# Redesigning a minibinder against a Halorussus protein

The target is a DUF7718 family protein from Halorussus, possibly a single domain of it.

Target sequence: MPTFNYRYGVGSYRAKEYQIGVRAEPEVYDRESFAVVLFYTRSNGEYVEVAKIDDSEHEEGTVHFDRYYRADGANRKDFDVDVDSLFEAEDLVKDNWRRYARLYEENHEGQD

Starting binder sequence: NEEEEEEEKQLEKVLKFQFDRLFSKLKKKTSIEDKIKIFLEHYDRILSILKSSKLSSDPIKKFVIKGFEKIHRISFQ

Backbone model:
Amino acid sequence: MPTFNYRYGVGSYRAKEYQIGVRAEPEVYDRESFAVVLFYTRSNGEYVEVAKIDDSEHEEGTVHFDRYYRADGANRKDFDVDVDSLFEAEDLVKDNWRRYARLYEENHEGQD
Amino acid sequence: NEEEEEEEKQLEKVLKFQFDRLFSKLKKKTSIEDKIKIFLEHYDRILSILKSSKLSSDPIKKFVIKGFEKIHRISFQ
């Protein structure tokens, strides 16, 4: 599990405890970069990312959304995300976490 | 020890950040129903952050209690 400035549970879905983790570098009030991650931990300790909004710089843009809950999610980054700040990114993920969890389960539950 | 004191300082900064966000959101609402919804959402979030941190020192507890008391005094009167 990566280091987060803070993390919290958002609920359970199909016996998995989902959490949001927030990373801000160097800190929450003086942010040069941030990430917001929806994740859970498997019973074997494996860390699973379901969705991530992150402002790491890329050729296509700065802020992007990794939608790991899609079937092709590990290979796609969306740069058309309408969020301007850590607050907006965190609220977006918090408001949609159950939907992302459901889609992840639907697309990945049969995969080991 | 020094590592534990640093973790406590970082947690206080995170908690202050959460209270500042809560203040900001409450200022934008005029309806008591909307204020209560926002308050409860952030109340749960703050408590969950504390649970995840596994820090339960007296300074942290006092900081959280004072933060919620200030929210009540300023945003709900």
């Amino acid at each position: 599990m990566p280091t987060f400035n803070y993390r919290y549970g958002v609920g359970s879905y199909r016996a998995k405890e989902y959490q949001i983790g927030v990373r801000a570098e160097p800190e929450v009030y003086d942010r040069e970069s941030f990430a917001v991650v929806l994740f859970y931990t498997r019973s074997n300790g494996e860390y699973v990312e379901v969705a991530k909004i992150d402002d790491s710089e890329h050729e296509e843009g700065t802020v992007h959304f990794d939608r790991y809950y899609r079937a092709d999610g590990a290979n796609r980054k969306d740069f058309d995300v309408d969020v301007d700040s850590l607050f907006e990114a965190e609220d977006l993920v918090k408001d949609n976490w159950r939907r992302y969890a459901r889609l992840y389960e639907e697309n990945h539950e049969g995969q080991d | 020890n020094e590592e534990e004191e640093e973790e406590e300082k970082q947690l206080e900064k995170v908690l202050k950040f959460q209270f500042d966000r809560l203040f900001s959101k409450l200022k934008k609402k005029t309806s008591i129903e909307d204020k209560i919804k926002i308050f409860l959402e952030h109340y749960d979030r703050i408590l969950s952050i504390l649970k995840s941190s596994k820090l339960s020192s007296d300074p942290i507890k006092k900081f959280v209690i004072k933060g919620f008391e200030k929210i009540h005094r300023i945003s709900f009167q």

All structures here are computed, and each change is judged by a model's score for the interface rather than by measurement.

## Mutant 1

Problem: The starting binder is our reference, the design to beat. What happens if its first helix takes K to Q at position 13 and Q to I at position 18?

Solution: The pair is predicted to be strongly deleterious, and the model cannot place the mutant reliably. In the reference, K13 rests against a target loop at E27 and Y29, forming a salt bridge with E27, while Q18 hydrogen-bonds to target Y6. Glutamine lacks the charge and isoleucine the polar group, so either loss could matter.

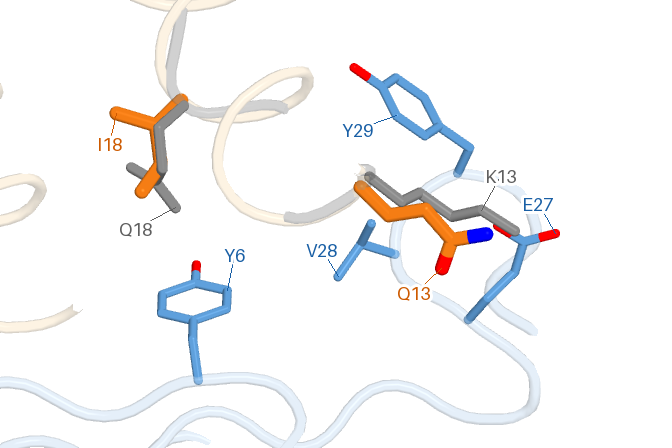
K to Q at 13 and Q to I at 18 are overlaid on the reference pose near target Y6, E27 and Y29, with old side chains gray, new ones orange and target residues blue. Each close-up shows one of several predicted models, with close polar atoms joined by dashes; the text goes by what most predictions agree on, which may be fewer bonds.

## Mutant 2

Problem: How does the binder fare with V to F at position 14, D to M at position 20 and S to M at position 48?

Solution: It is far inferior by the score, with no dependable bound structure. The reference's V14 touches target Y6, and D20 hydrogen-bonds to target Y29. On the second helix, S48 lies against target Y8 and bonds to the G9 backbone. Larger, nonpolar side chains would forfeit those bonds and may crowd the target's strand.

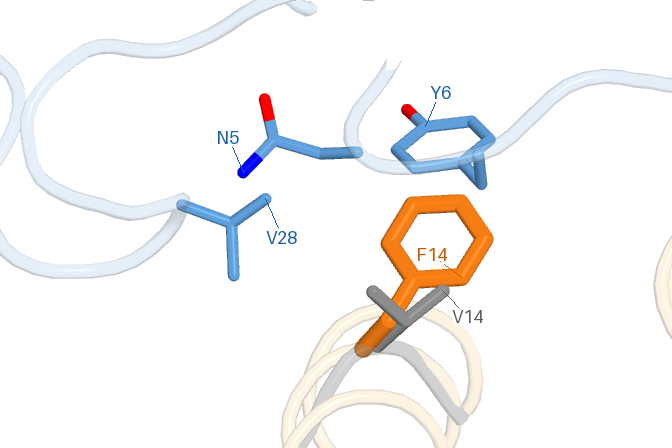
V to F at 14 is overlaid on the reference pose beside target N5, Y6 and V28.

## Mutant 3

Problem: What follows from Q to V at position 18, R to W at position 21 and S to F at position 48?

Solution: A large deleterious effect is predicted, and the docking is uncertain. Binder R21 originally lies over F87 on a target helix and forms salt bridges with E90 and D91. Tryptophan cannot supply those, and the other replacements remove side chains that hydrogen-bond to the target's strand. The blame cannot be divided.

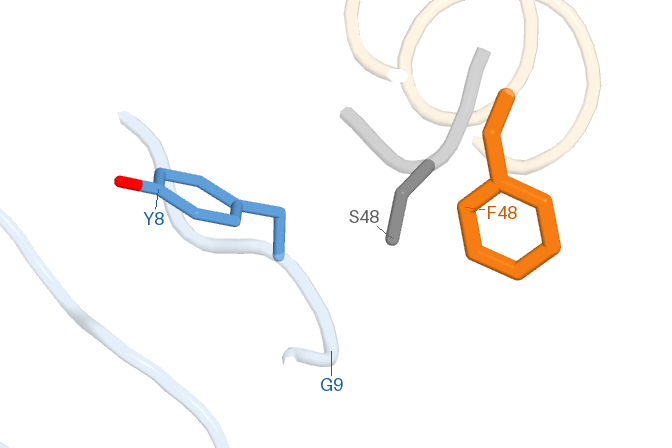
S to F at 48 is superimposed on the reference pose next to target Y8 and G9.

## Mutant 4

Problem: Consider R to V at position 21 with R to E at position 45. What is the effect?

Solution: By the score this mutant is greatly inferior, and no trustworthy complex emerges. Binder R45, on the second helix, contacts target Y8 and pairs with E90. Removing both arginines and adding an acid plausibly turns attraction to target E90 and D91 into repulsion.

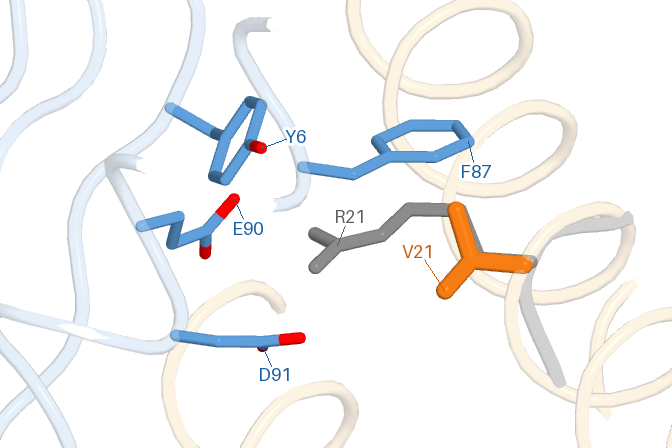
R to V at 21 is overlaid on the reference pose near target F87, E90 and D91.

## Mutant 5

Problem: What do V to F at position 14, R to H at position 21 and I to E at position 49 do together?

Solution: They are predicted to be highly deleterious, leaving the binder's placement unresolved. Its I49 normally nestles against target Y6 and Y8, where burying a charge would probably be costly. Phenylalanine may also be too large for V14's spot beside target Y6, so this says little about histidine alone.

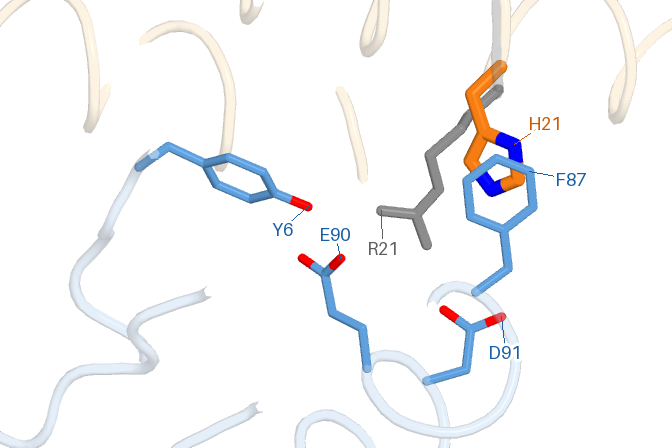
R to H at 21 is superimposed on the reference pose by target F87, E90 and D91.

## Mutant 6

Problem: How do F to Y at position 17 and R to M at position 21 compare with the reference?

Solution: The mutant is inferior by the score. Binder F17 reaches all three parts of the site: target Y6 on the strand, V28 and Y29 on the loop, and L86 and F87 on the helix. Tyrosine gains a hydrogen bond to the F87 backbone but loses Y6. Binder M21 still touches F87 but forms no salt bridges, and a new one between binder R45 and target D91 apparently falls short of compensating.

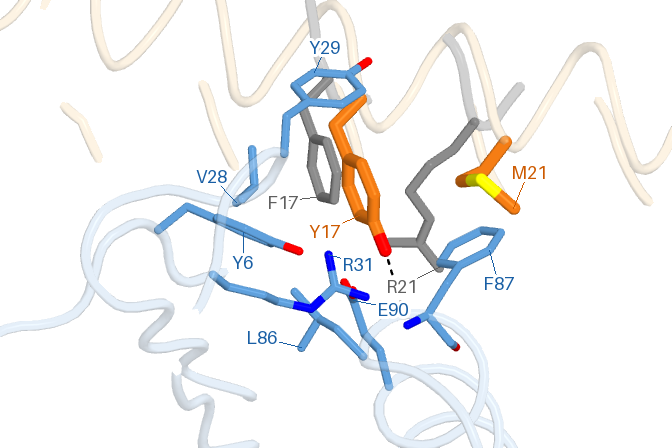
F to Y at 17 and R to M at 21 appear among target Y6, Y29, F87 and E90.

## Mutant 7

Problem: What results from R to Y at both positions 21 and 45?

Solution: The prediction is strongly deleterious, without a reliable binding mode. Tyrosines could in principle lie against target F87 and Y8 as the arginines do, but they offer no positive charge to target E90 and D91.

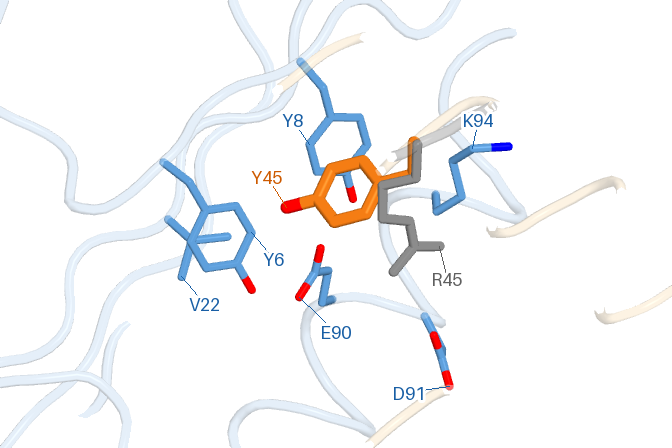
R to Y at 45 is overlaid on the reference pose near target Y8, E90 and D91.

## Mutant 8

Problem: Suppose R to Y at position 45 comes with I to Y at position 49. What then?

Solution: This too is far inferior by the score, and its position on the target is unclear. Binder R21 remains, but R45's salt bridge to target E90 cannot, and two added rings may be too bulky beside target Y6 and Y8.

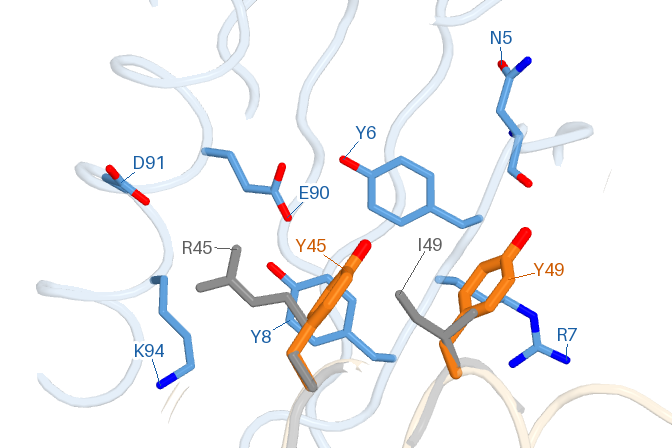
R to Y at 45 and I to Y at 49 are superimposed on the reference pose by target Y6, Y8 and E90.

## Mutant 9

Problem: What is the effect of Q to R at position 10, R to H at position 21 and L to A at position 47?

Solution: The combination is predicted to be beneficial, and all three replacements enter the reference. Binder Q10 had no stable contact, whereas R10 hydrogen-bonds to the target's N5 backbone. Binder H21 trades its predecessor's salt bridges for a hydrogen bond to target D91, while lying against F87 and E90. Binder R45 gains a salt bridge to D91, perhaps covering that loss, and K16 and K25 settle against target Y29 and D91 respectively. Position 47 makes no lasting target contact either way. No single replacement can be credited.

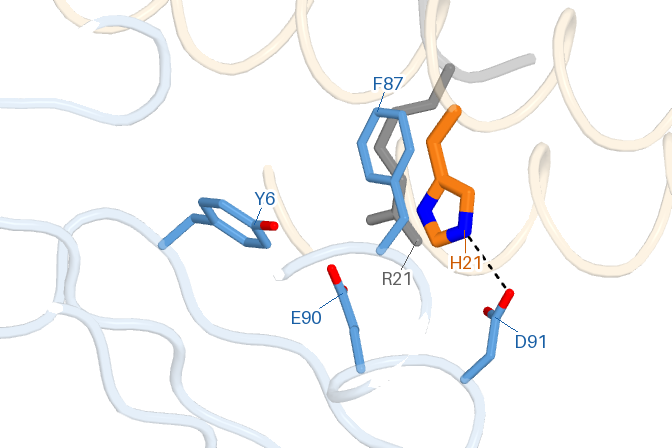
R to H at 21 is shown with target F87, E90 and D91.

## Mutant 10

Problem: How does this reference respond to V to I at position 14 and K to Q at position 25?

Solution: The result is much inferior by the score. Binder I14 touches target Y6 as valine does, but Q25 only grazes D91, losing lysine's salt bridge. Binder F17 also loses target Y6, and K16 no longer rests against Y29. The missing charge, the extra bulk or both may be responsible.

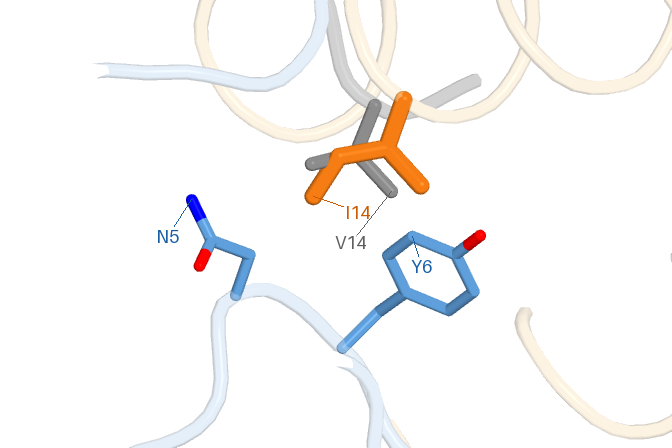
V to I at 14 is shown beside target N5 and Y6.

## Mutant 11

Problem: What comes of F to L at position 17, H to V at position 21 and R to N at position 45?

Solution: These are predicted to be severely deleterious, and no convincing complex forms in the model. They remove the binder's central aromatic ring, H21's hydrogen bond to target D91 and R45's salt bridges to E90 and D91, probably weakening nonpolar and polar contacts together.

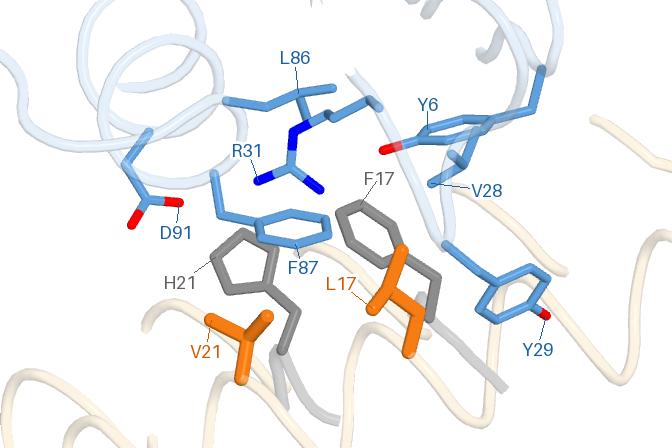
F to L at 17 and H to V at 21 are overlaid on the reference pose near target Y29, F87 and D91.

## Mutant 12

Problem: What if F to L at position 17 is instead paired with S to I at position 52?

Solution: The score rates it inferior. Binder L17 keeps target V28 and Y29 but misses Y6, L86 and F87, suggesting that leucine is too small to span the site. Binder K16 loses target Y29, and Q18 no longer lies against Y6. On the second helix, I52 adds target Y8 to serine's contact with R7, apparently too little in return.

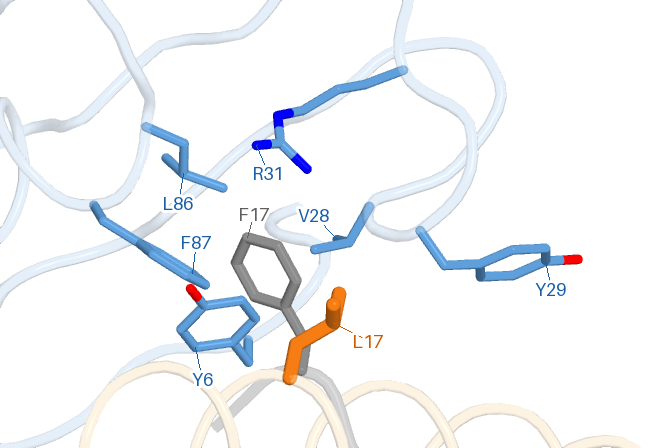
F to L at 17 appears among target Y6, V28, Y29, L86 and F87.

## Mutant 13

Problem: How do two second-helix replacements fare, E to D at position 41 and I to M at position 49?

Solution: The mutant is superior by the score and becomes the reference, keeping both. Binder E41 had no consistent partner, but the shorter D41 forms a salt bridge with target K94, which binder R45 now also touches. Binder M49 retains target Y6 while giving up Y8. The new charge pair is a plausible explanation, though the replacements are not tested separately.

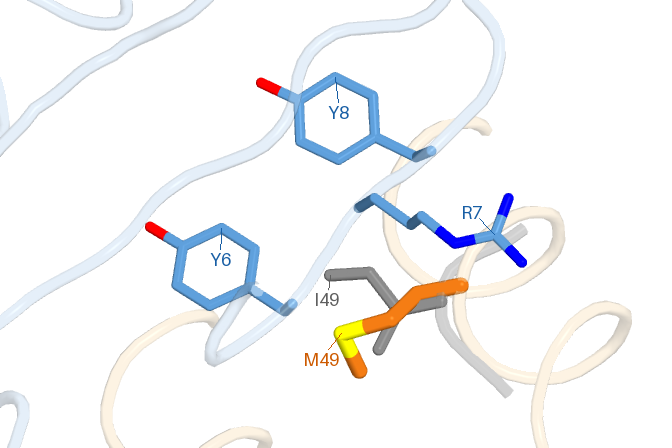
I to M at 49 is shown beside target Y6, R7 and Y8.

## Mutant 14

Problem: What happens with F to E at position 17 and R to Y at position 45?

Solution: A strongly deleterious change is predicted, with no credible docking. Glutamate would bring a charge into the target's nonpolar cluster around V28, L86 and F87. Tyrosine would abolish the salt bridges of binder R45, which in this reference also hydrogen-bonds to target Y8.

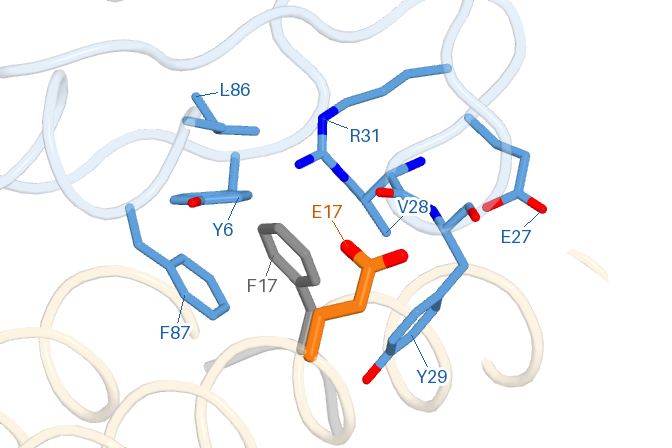
F to E at 17 is superimposed on the reference pose among target Y6, V28, Y29 and F87.

## Mutant 15

Problem: What is the outcome of Q to K at position 18 with R to M at position 45?

Solution: By the score, it is far inferior. Binder K18 keeps glutamine's contact with target Y6 and adds a hydrogen bond there, contact with F87 and a salt bridge to E90. However, M45 retains only target Y8, binder K16 loses Y29, and R10 trades the N5 backbone for a salt bridge with E27. A positive charge at 18 seems a poor substitute for arginine at 45.

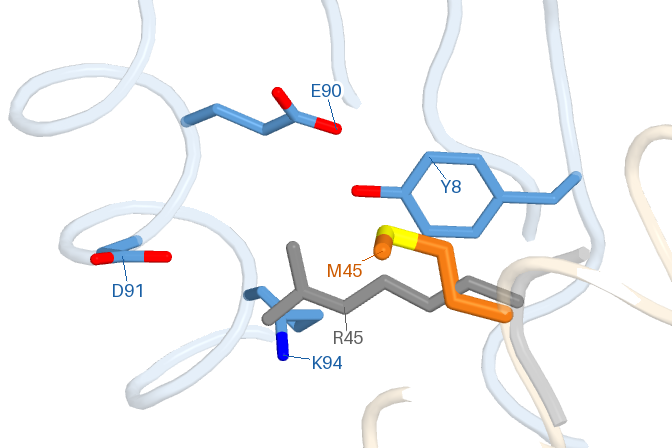
R to M at 45 is shown with target Y8, E90, D91 and K94.

## Mutant 16

Problem: What do F to A at position 17, Q to Y at position 18 and H to D at position 42 produce?

Solution: They are predicted to be very deleterious, and the binder shifts. Its A17 reaches only target Y29 and F87, while Y18 moves from target Y6 to F87, seemingly without making up for the lost ring. Binder H42 merely brushed target D91, and D42 puts a like charge near it. Binder R10 and K16 also lose their hydrogen bonds to target N5 and Y29.

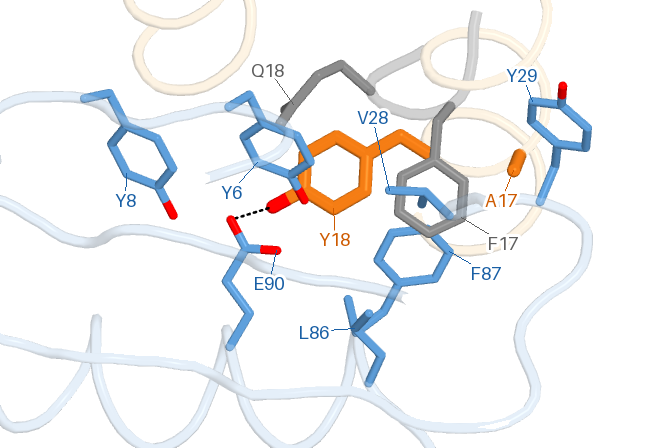
F to A at 17 and Q to Y at 18 appear near target Y6, Y29 and F87.

## Mutant 17

Problem: What if Q to K at position 18 and R to M at position 45 are joined by S to K at position 52?

Solution: This is inferior to the reference by the score, though less so than mutant 15. Binder K18 and M45 make the same contacts as there, and target N5 and Y29 again lose their bonds to R10 and K16. Where S52 scarcely reaches target R7, K52 lies along R7, Y8 and Q19 in a shifted complex. As the only difference between the two mutants, it seems to recover some ground despite sharing R7's charge.

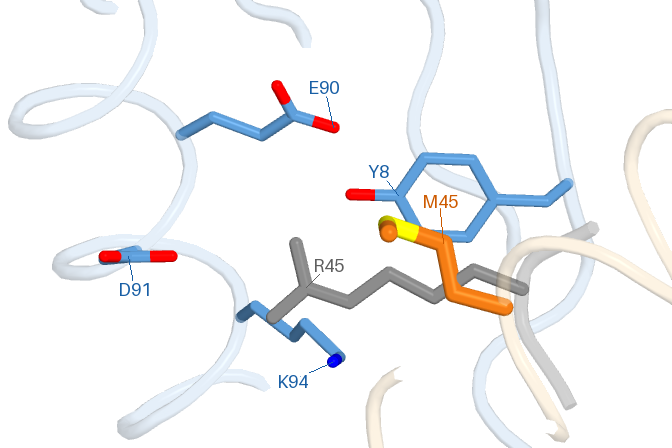
R to M at 45 appears beside target Y8, E90, D91 and K94.

## Mutant 18

Problem: How do R to Y at position 10 and V to N at position 14 affect the design?

Solution: They are predicted to be neutral, so the reference stands. Binder Y10 only skims target F4 and N5, losing arginine's hydrogen bond to the N5 backbone. Binder N14 supplies that bond instead and still touches Y6, which may explain the balance. Binder Q18 meanwhile exchanges target Y6 for a hydrogen bond to E90.

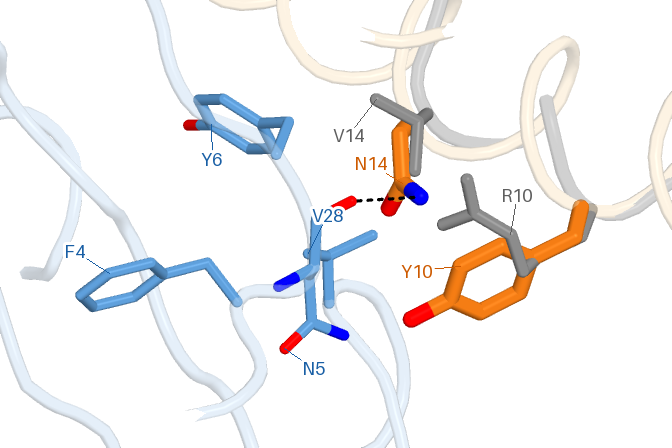
R to Y at 10 and V to N at 14 are shown with target F4, N5 and Y6.

## What this target wants

The best design is mutant 13, superior to the start by the score and with a confidently predicted interface. It carries R10, H21, D41, A47 and M49.

Final binder sequence: NEEEEEEEKRLEKVLKFQFDHLFSKLKKKTSIEDKIKIFLDHYDRIASMLKSSKLSSDPIKKFVIKGFEKIHRISFQ

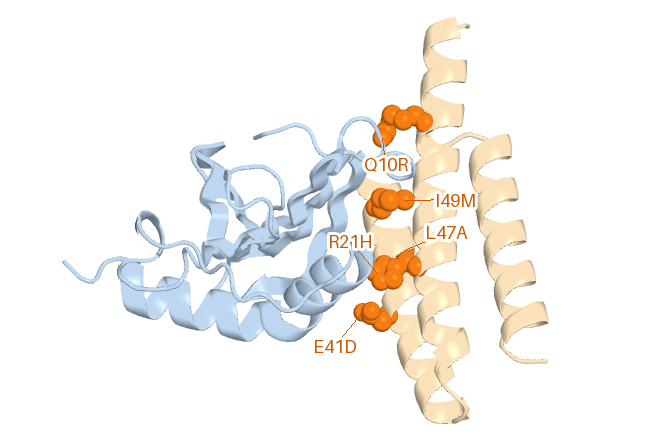
The final complex shows the target in pale blue and the binder in pale orange, with side chains that differ from the start as orange spheres.

The predictions favor phenylalanine at binder position 17, spanning target Y6, V28, Y29, L86 and F87, and arginine at 45, joining target Y8 to E90 and D91. Every mutant replacing either is inferior, although each also carries other changes.

Around these, the favored binder matches the target's charges, with K13 facing E27, K25 facing D91 and D41 facing K94. Position 21 suits histidine or arginine, which can lie over target F87 and bond to D91, and binder D20 hydrogen-bonds to target Y29. Along the target's strand, the predictions favor a small residue at 14, serine at 48, methionine or isoleucine at 49, and a hydrogen bond to the N5 backbone from position 10 or 14.

They disfavor stripping positive charge from opposite target E90 and D91, adding acids there or at binder positions 17 and 49, and placing bulky rings at 14, 48 or 49.